# Reshaping an antibody against a Spo0A domain protein

The target was the sporulation initiation factor Spo0A C-terminal domain-containing protein from Dorea, or possibly one domain of it.

Target sequence: MENATLQVLSKCNITPKYKGYTYLPVAVRLADQYMREPLCIMADIYPVIGQIYDESPRKVERAIRKVVEVGWQNNREYMVEIMGFGAKKCPGSAQFIDALVYYINWKMTHTSQQECRGILETQQ

Starting antibody Fv: VH: EVQLVQSGAEVKKPGESLKISCKGSGYTFTKSFIGWVRQMPGKGLEWMGMIFPYNSITRYSPSFQGQVTISADKSITTAYLQWSSLKASDTAMYYCARIDIRDFGKGFDPWGQGTLVTVSS VL: DIVMTQTPLSSPVTLGQPASISCRSSQSLLGSDGITGLSWLQQRPGQPPRLLIYKASDRDSGVPDRFSGSGAGTDFTLKISRVEAEDVGVYYCMQLNRQPYTFGGGTKVEIK

Folding the sequences together gives this model.
């Protein structure tokens, strides 16, 4: 499975029966496009997804929130890993998207780069 | 067939305003982004920004933030690129291009034919 | 910003011979959706850019099979197996992985 967001959903036993299964990867892709900019997901992402899939922005948010809630129930420890230090309760949909974008980019990119740099620096 | 047709070439003086257009057809205009790209004479390509015409969500390259305004009128399936006060350094070819995010990996496709803007005294 | 570096700047080629263009990005172009956001564009003299290759290796509809793209991560190649007169122009790589979207500096293919 090449899609990092779908890998996350799979680890949480989330299936295509949830509408959020379709929306979350698109939300992550859009947020990743905008990366490092001030971003209001409710204003900048959900209306775009809603227009594409002929849904209201509120229904898009609700569908993603459901997926986040199911993930929190099914694999709390993994969801906490994604959210980072101090996560005590199920995050909101927008909060989770922000964390997930950072988690995917940081874990895949920083870990590989830091391992390479660490090896080179240690061998000075 | 999906087409983007741009307004004609412009010859302007420094300090004048300008609004050029990009009209889309053959697809649902409100379900794709329209991006704008500058090509200075003899130079490469530079992404300026993009707009989602449905609700006018707009993203700018930092190099162009505050320098141009990107807008759209979805009722006539048209996107716009606008300057309030042109400079000689704005002399360039300007392209619009579509991104359909359901087929995101496909990049910018199609491209408009370009609008040449010449700014000289 | 993701920096895109193309080499060579100019590729004079004899008709019927191959051409190869390199593009290197300063960061991986593998997106969070598993899609590599690297496109190759052709700009013939006096014409707008035209999409040739997307997702690093997928040919757009109507693009001759003498054009092929390869690569992953940060290193990408466009190959023209047998250059024809109509292939004269400037070729750009472009990333759509992160804003601002950026292009390589271009490679001019010409017949010598």
């Amino acid at each position: 499975m090449e899609n990092a967001t779908l890998q996350v959903l799979s680890k949480c036993n989330i299936t295509p029966k949830y509408k959020g299964y379709t929306y979350l990867p698109v939300a992550v892709r859009l947020a990743d496009q905008y990366m490092r900019e001030p971003l209001c997901i409710m204003a900048d992402i959900y209306p775009v997804i809603g227009q594409i899939y002929d849904e209201s922005p509120r229904k898009v948010e609700r569908a993603i929130r459901k997926v986040v809630e199911v993930g929190w129930q099914n694999n709390r420890e993994y969801m906490v890993e994604i959210m980072g230090f101090g996560a005590k309760k199920c995050p909101g949909s927008a909060q989770f998207i922000d964390a997930l974008v950072y988690y995917i980019n940081w874990k895949m990119t920083h870990t590989s780069q830091q391992e390479c740099r660490g090896i080179l620096e240690t061998q000075q | 067939e999906v087409q983007l047709v741009q307004s004609g070439a412009e010859v302007k003086k420094p300090g004048e305003s300008l609004k050029i257009s990009c009209k889309g057809s053959g697809y649902t205009f409100t379900k794709s982004f329209i991006g704008w790209v500058r090509q200075m004479p003899g130079k490469g390509l530079e992404w300026m920004g993009m707009i989602f015409p449905y609700n006018s969500i707009t993203r700018y390259s930092p190099s162009f933030q505050g320098q141009v305004t990107i807008s759209a009128d979805k009722s006539i399936t048209t996107a716009y690129l606008q300057w309030s006060s042109l400079k000689a350094s704005d002399t360039a070819m300007y392209y619009c291009a579509r991104i359909d995010i359901r087929d995101f990996g496909k990049g910018f496709d199609p491209w408009g034919q370009g609008t040449l803007v010449t700014v000289s005294s | 910003d993701i920096v895109m570096t193309q080499t060579p700047l100019s590729s004079p080629v004899t008709l019927g011979q191959p051409a190869s263009i390199s593009c290197r990005s300063s960061q991986s172009l593998l997106g969070s959706d598993g899609i590599t956001g690297l496109s190759w564009l052709q700009q013939r003299p006096g014409q707008p850019p035209r999409l040739l290759i997307y997702k690093a290796s997928d040919r757009d509809s109507g693009v001759p099979d003498r054009f092929s793209g390869s690569g992953a991560g940060t290193d990408f190649t466009l190959k023209i197996s047998r250059v024809e007169a109509e292939d004269v122009g400037v070729y750009y790589c472009m990333q759509l992985n992160r804003q601002p979207y950026t292009f390589g500096g271009g490679t001019k293919v010409e017949i010598k």

The site was mostly helical. The heavy chain covered the target's hydrophobic Leu30, Val48 and Ile52 and nearby Gln51, while the light chain met its polar Arg29, Asp32 and Gln33.

Binder residues are labelled heavy or light, and all others belong to the target. Numbering runs sequentially along each chain. Each variant was compared with the parent, the best design so far. All structures and outcomes were computed, and none was measured.

## 1. Heavy 31 and 52, light 33

Tryptophan replaced heavy Lys31, leucine heavy Phe52, and glutamine light Asp33. The lysine had formed a salt bridge with Asp54 and the aspartate one with Arg29, while the phenylalanine had covered Val48 and Gln51.

With these in place, the binder was predicted to bind more loosely. It docked differently, with tryptophan against Arg29, Leu30 and Tyr34, leucine on Ile52 and glutamine on Pro47. The lost charge pairs may have helped set its orientation.

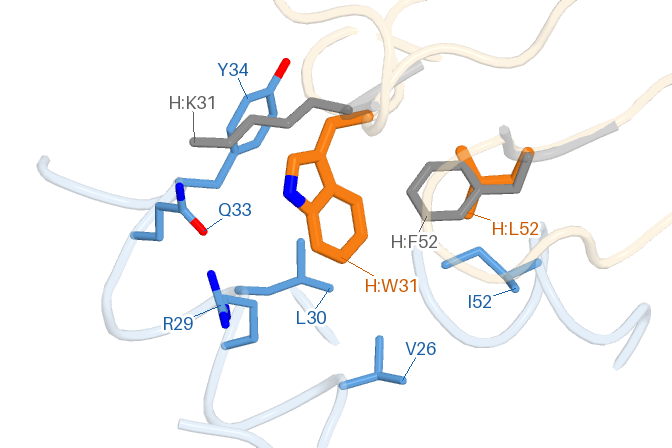
Heavy Trp31 and Leu52 (orange) near target Arg29, Tyr34 and Ile52 (blue), with the old side chains (gray) overlaid on the new pose. Dashes in these pictures mark polar contacts in a single prediction; the text counts only contacts that most of the models share.

## 2. Heavy 59, light 33 and 101

Asparagine replaced heavy Arg59, serine light Asp33, and leucine light Tyr101. The originals had made polar contacts with Glu37, Arg29 and Gln33, respectively.

Predicted affinity was severely compromised. No reliable pose emerged, perhaps because salt bridges and a hydrogen bond were removed together.

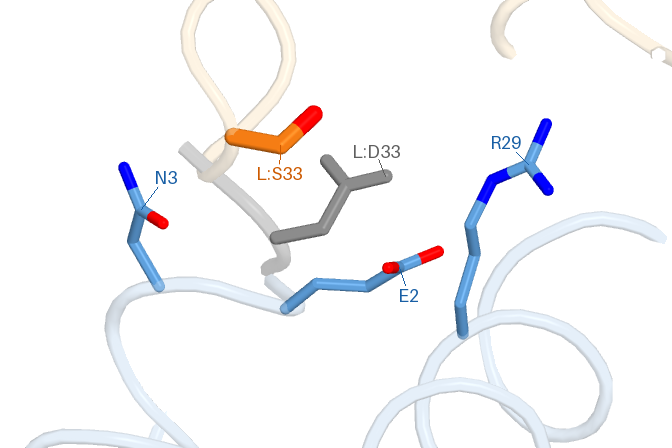
Serine in place of light Asp33, with target Glu2, Asn3 and Arg29.

## 3. Light 32, 33 and 99

Tyrosine replaced light Ser32, which had touched Ile104, and glutamate replaced light Asp33, Arg29's partner. Asparagine replaced light Gln99, whose backbone had bonded to that of Gln33.

This variant was expected to bind much less tightly. Its placement was uncertain, leaving no contacts to explain why.

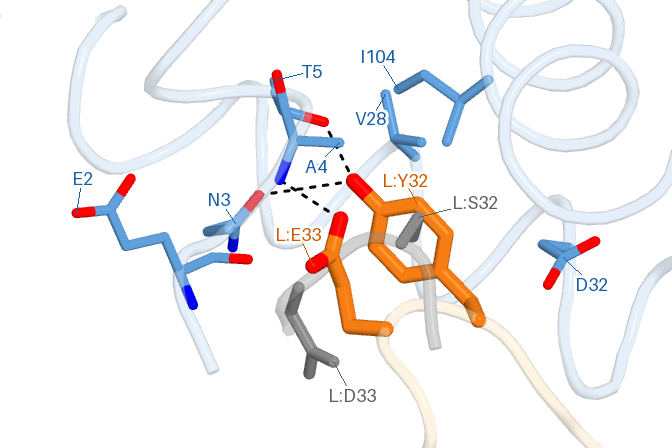
Light Tyr32 and Glu33, with target Asn3, Asp32 and Ile104.

## 4. Heavy 57, 101 and 103

Valines replaced heavy Ile57, which had touched Asp44, and heavy Ile101, which had touched Leu30 and Ile52. Threonine replaced heavy Asp103, which had no steady partner.

Together they left the binder with much tighter predicted binding, and this variant became the parent. Heavy Val57 met Ala43 and heavy Val101 met Val48 and Ile52, while the threonine stayed unengaged. Heavy Tyr54 reached Pro47 and heavy Asn55 bonded to Ala43's backbone, although the Glu37 salt bridge disappeared. Smaller side chains may have let the loops settle closer, or removing a charge may have helped. No replacement could be credited alone.

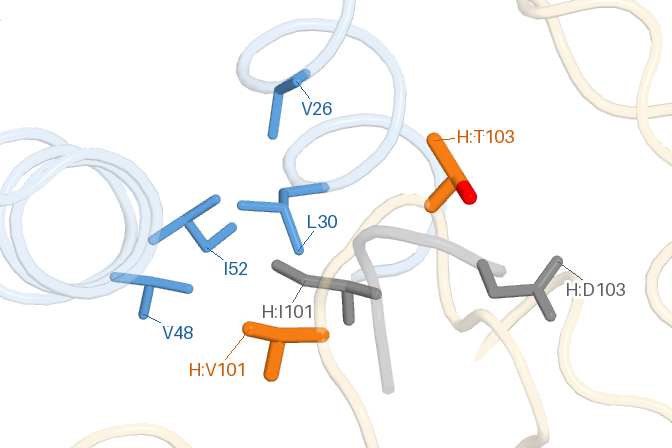
Heavy Val101 and Thr103, with target Leu30, Val48 and Ile52.

## 5. Heavy 102, light 96 and 99

Threonine replaced heavy Arg102, which had rested on Ile52, and alanine replaced light Leu96, which had grazed Arg29 and Gln33. Proline replaced light Gln99, Gln33's backbone partner.

The predicted affinity went sharply down. Threonine and alanine kept those contacts, but the pose shifted and proline merely leaned on Gln33. Proline has no backbone NH and restricts loop shape, which probably cost the hydrogen bond.

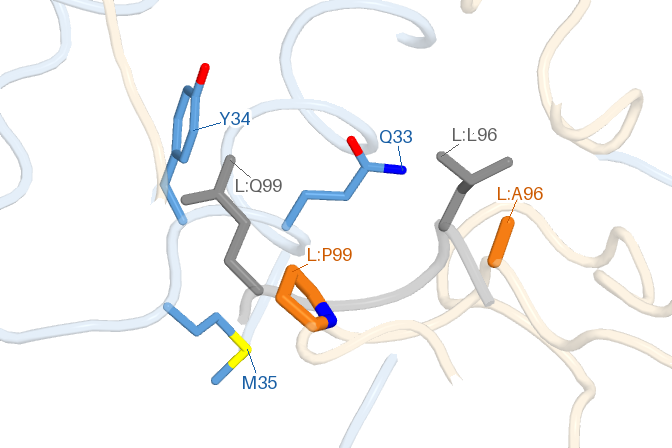
Light Pro99 and Ala96, with target Gln33, Tyr34 and Met35.

## 6. Heavy 33, light 34

Arginine replaced heavy Phe33, which had covered Val48. Aspartate replaced light Gly34, which had brushed Met1 and Glu2.

Relative to the parent, modelled binding deteriorated greatly, with no dependable pose. Putting a charge against hydrophobic Val48 was one plausible cause.

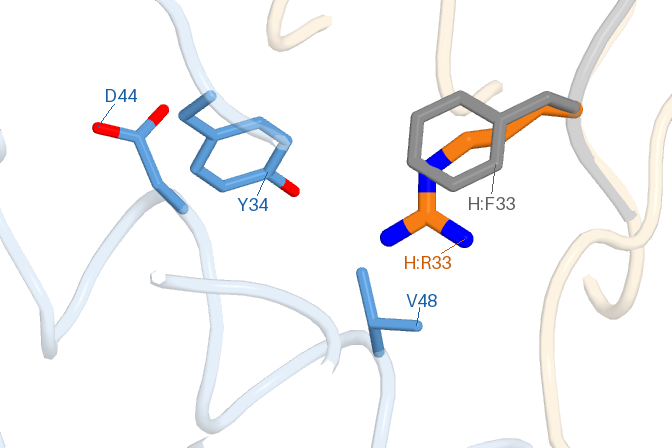
Heavy Arg33 overlaid on the parent's pose, with target Tyr34, Asp44 and Val48.

## 7. Heavy 31, light 37

Tyrosine replaced heavy Lys31, which had held Gln51 and Asp54. Arginine replaced light Gly37, at the edge of Arg29.

Once both were in, the binder was predicted to bind far more loosely and could not be placed confidently. Tyrosine could not form the Asp54 salt bridge, and the arginine may have repelled Arg29.

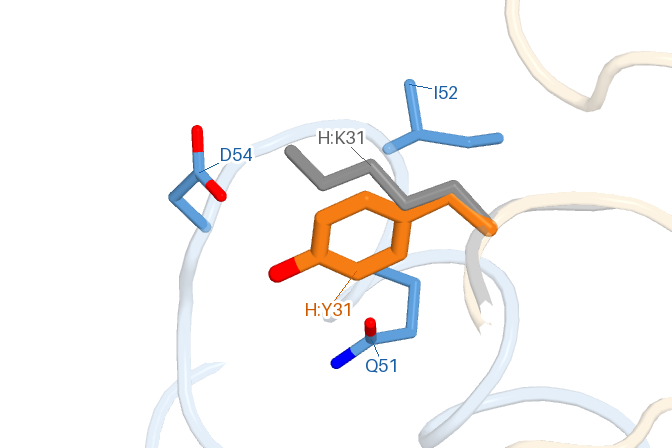
Heavy Tyr31 overlaid on the parent's pose, with target Gln51, Ile52 and Asp54.

## 8. Light 31 and 97

Tyrosine replaced light Gly31, which had skimmed Arg29, and histidine replaced light Asn97, which had hydrogen-bonded to it.

The pair gave a much lower computed affinity. Tyrosine bonded to Arg29 and Asp32, but histidine only grazed Gln33. The pose shifted and heavy Phe104 left Leu30, suggesting that the new bonds came at the expense of existing packing.

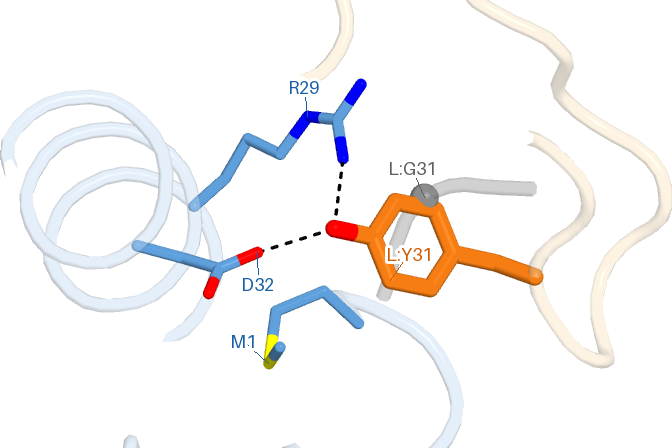
Light Tyr31 with target Arg29 and Asp32, the parent overlaid on the new pose.

## 9. Heavy 55, light 32 and 34

Valine replaced heavy Asn55 and phenylalanine light Ser32, which had bonded to the backbones of Ala43 and Ala4, respectively. Arginine replaced light Gly34, beside Met1 and Glu2.

The binder was expected to bind less tightly. It took a different pose, with valine at Arg29 and Leu30, phenylalanine on Ser56 and Pro57, and arginine unpartnered. The bulkier light loop may no longer have fitted its original seat.

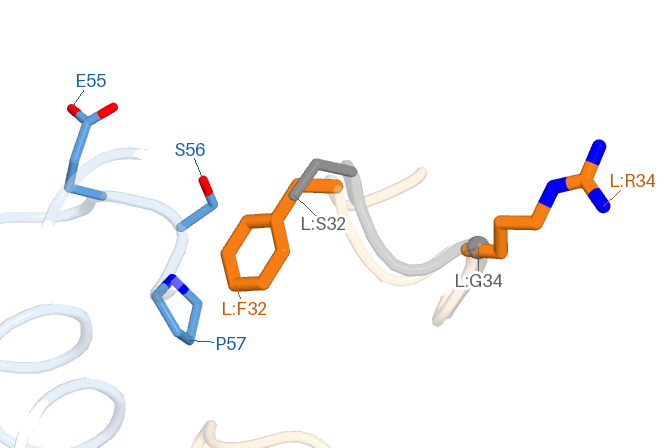
Light Phe32 and Arg34 with target Ser56 and Pro57, the parent overlaid on the new pose.

## 10. Heavy 59, light 32 and 97

Methionine replaced heavy Arg59, histidine light Ser32, and leucine light Asn97. The originals had contacted Tyr34, Ala4 and Arg29, respectively.

These probably left binding far weaker, and the prediction gave no trustworthy pose. Leucine's side chain could not hydrogen-bond to Arg29, which may have contributed.

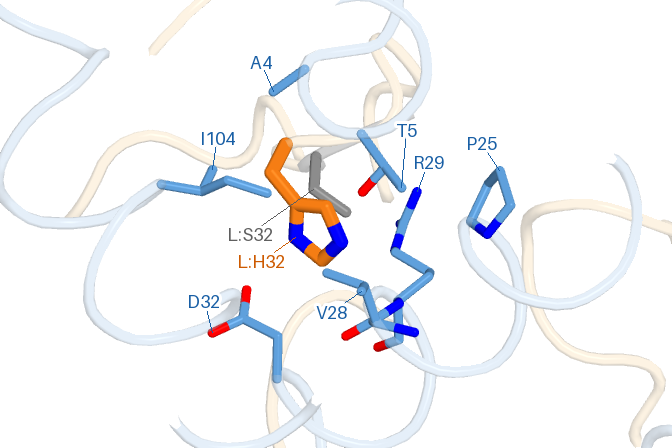
Light His32 overlaid on the parent's pose, with target Ala4, Val28 and Arg29.

## 11. Light 32 and 99

Glutamate replaced light Ser32 and threonine light Gln99, the backbone partners of Ala4 and Gln33.

Computed affinity dropped steeply, and no pose was convincing. Glutamate may have been too large or repelled by Asp32, while branched threonine may have strained its loop.

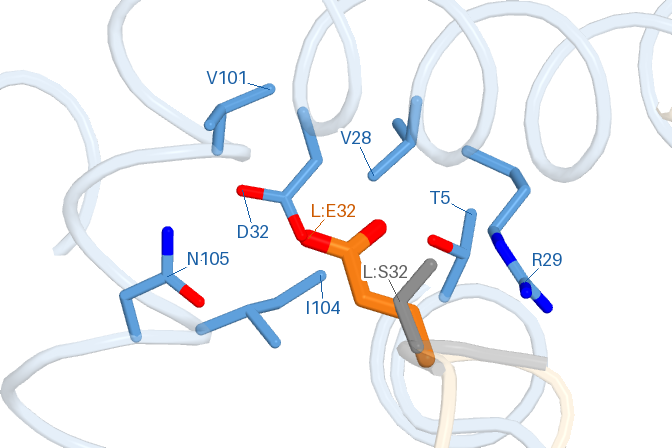
Light Glu32 overlaid on the parent's pose, with target Arg29, Asp32 and Ile104.

## 12. Heavy 105, light 99

Phenylalanine replaced heavy Gly105, which had no steady contact. Leucine replaced light Gln99, which had bonded to Gln33 and touched Tyr34 and Met35.

Relative to the parent, predicted binding improved, and both replacements were carried forward. Phenylalanine lay against Arg29, while leucine kept the backbone bond and the Tyr34 contact. Heavy Arg59 regained Glu37 and bonded to Pro38's backbone. Aromatic rings pair well with arginine, a possible source of the gain, though neither replacement was tried alone.

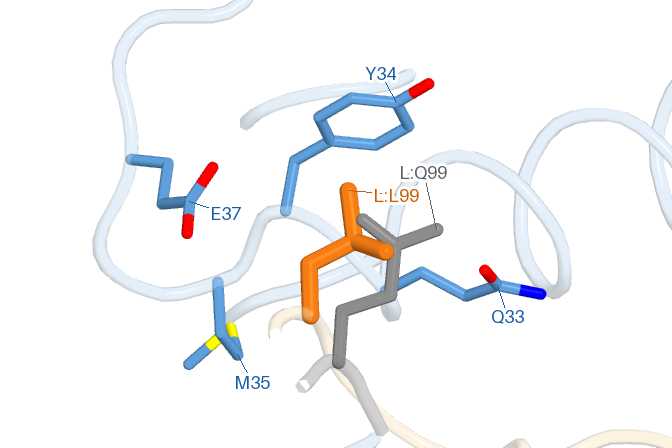
Leucine in place of light Gln99, with target Gln33, Tyr34 and Met35.

## 13. Heavy 54 and 59, light 35

Aspartate replaced heavy Tyr54, which had covered Pro47 and Gln51. Lysine replaced heavy Arg59, which had bridged Glu37 and Asp44. Leucine replaced light Ile35, whose backbone had bonded to Arg29.

So changed, the binder was predicted to hold the target far more loosely, with no clear pose. Aspartate probably could not replace the ring's packing, nor lysine the arginine's spread of bonds.

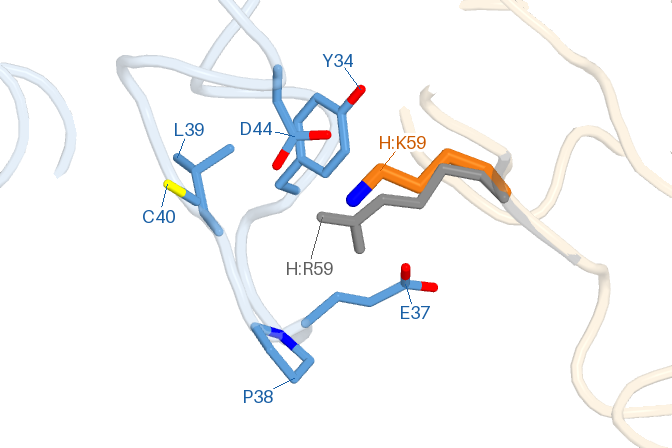
Heavy Lys59 overlaid on the parent's pose, with target Glu37, Pro38 and Asp44.

## 14. Heavy 31 and 102, light 97

Threonine replaced heavy Lys31, the partner of Gln51 and Asp54. Tyrosines replaced heavy Arg102, on Ile52, and light Asn97, bonded to Arg29.

The combination gave a lower predicted affinity. Heavy Tyr102 kept Ile52 and bonded to Gln51's backbone, light Tyr97 switched to Asp32, and threonine scarcely reached Gln51. The new bonds apparently did not repay those lost to Asp54 and Arg29.

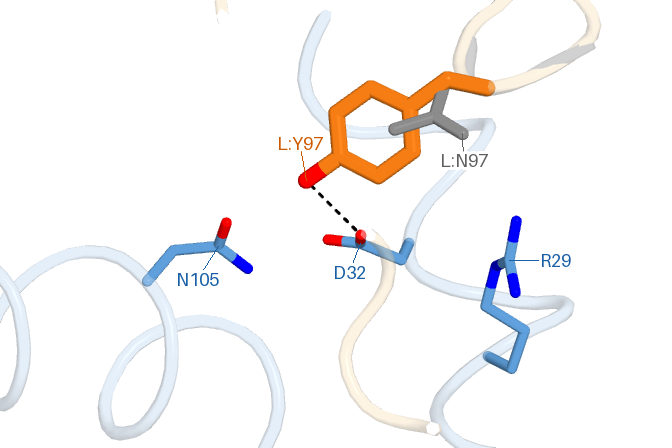
Tyrosine in place of light Asn97, with target Arg29, Asp32 and Asn105.

## 15. Heavy 52, light 101

Serine replaced heavy Phe52, which had covered Pro47, Val48 and Gln51. Alanine replaced light Tyr101, which had touched and hydrogen-bonded to Gln33.

The binder was expected to bind much less tightly. Neither small residue made steady contact, probably because both lacked the rings' reach.

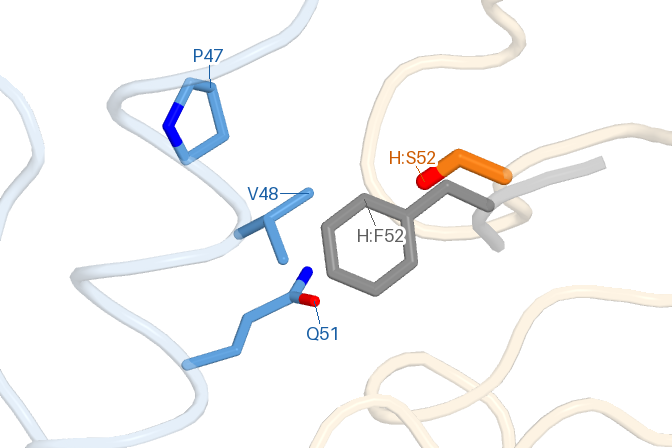
Serine in place of heavy Phe52, with target Pro47, Val48 and Gln51.

## What the predictions favored

The best design was variant 12, predicted to bind far better than the start. It carried heavy Val57, Val101, Thr103 and Phe105, plus light Leu99.

Its sequence: VH: EVQLVQSGAEVKKPGESLKISCKGSGYTFTKSFIGWVRQMPGKGLEWMGMIFPYNSVTRYSPSFQGQVTISADKSITTAYLQWSSLKASDTAMYYCARIDVRTFFKGFDPWGQGTLVTVSS VL: DIVMTQTPLSSPVTLGQPASISCRSSQSLLGSDGITGLSWLQQRPGQPPRLLIYKASDRDSGVPDRFSGSGAGTDFTLKISRVEAEDVGVYYCMQLNRLPYTFGGGTKVEIK

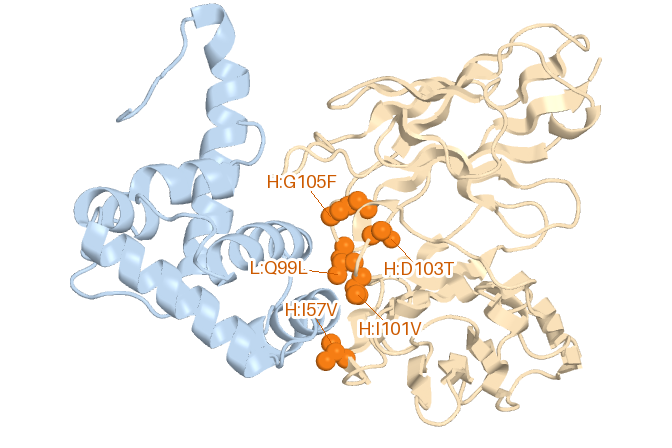
The final complex, with the target pale blue, the binder pale orange and the changed side chains as orange spheres.

Because replacements came in groups, preferences at single positions remained inferences. Over the target's Ala43 to Ile52 stretch, the predictions favored aromatic rings at heavy 33, 52 and 54, with compact valines at heavy 57 and 101. Positive charges flanked that patch: heavy Lys31 for Asp54, and heavy Arg59 for Glu37 and Asp44.

Target Arg29 was best served by an acid at light 33, asparagine at light 97 and a ring at heavy 105. Light Arg98, never varied, paired with target Asp32. Target Gln33 favored tyrosine at light 101 and a residue at light 99 that preserved the backbone bond, as glutamine and leucine did.

The predictions went against variants that added bulk at light 31, 32, 34 or 37, removed the salt bridges, put proline at light 99, or traded the contacting rings for small or charged side chains.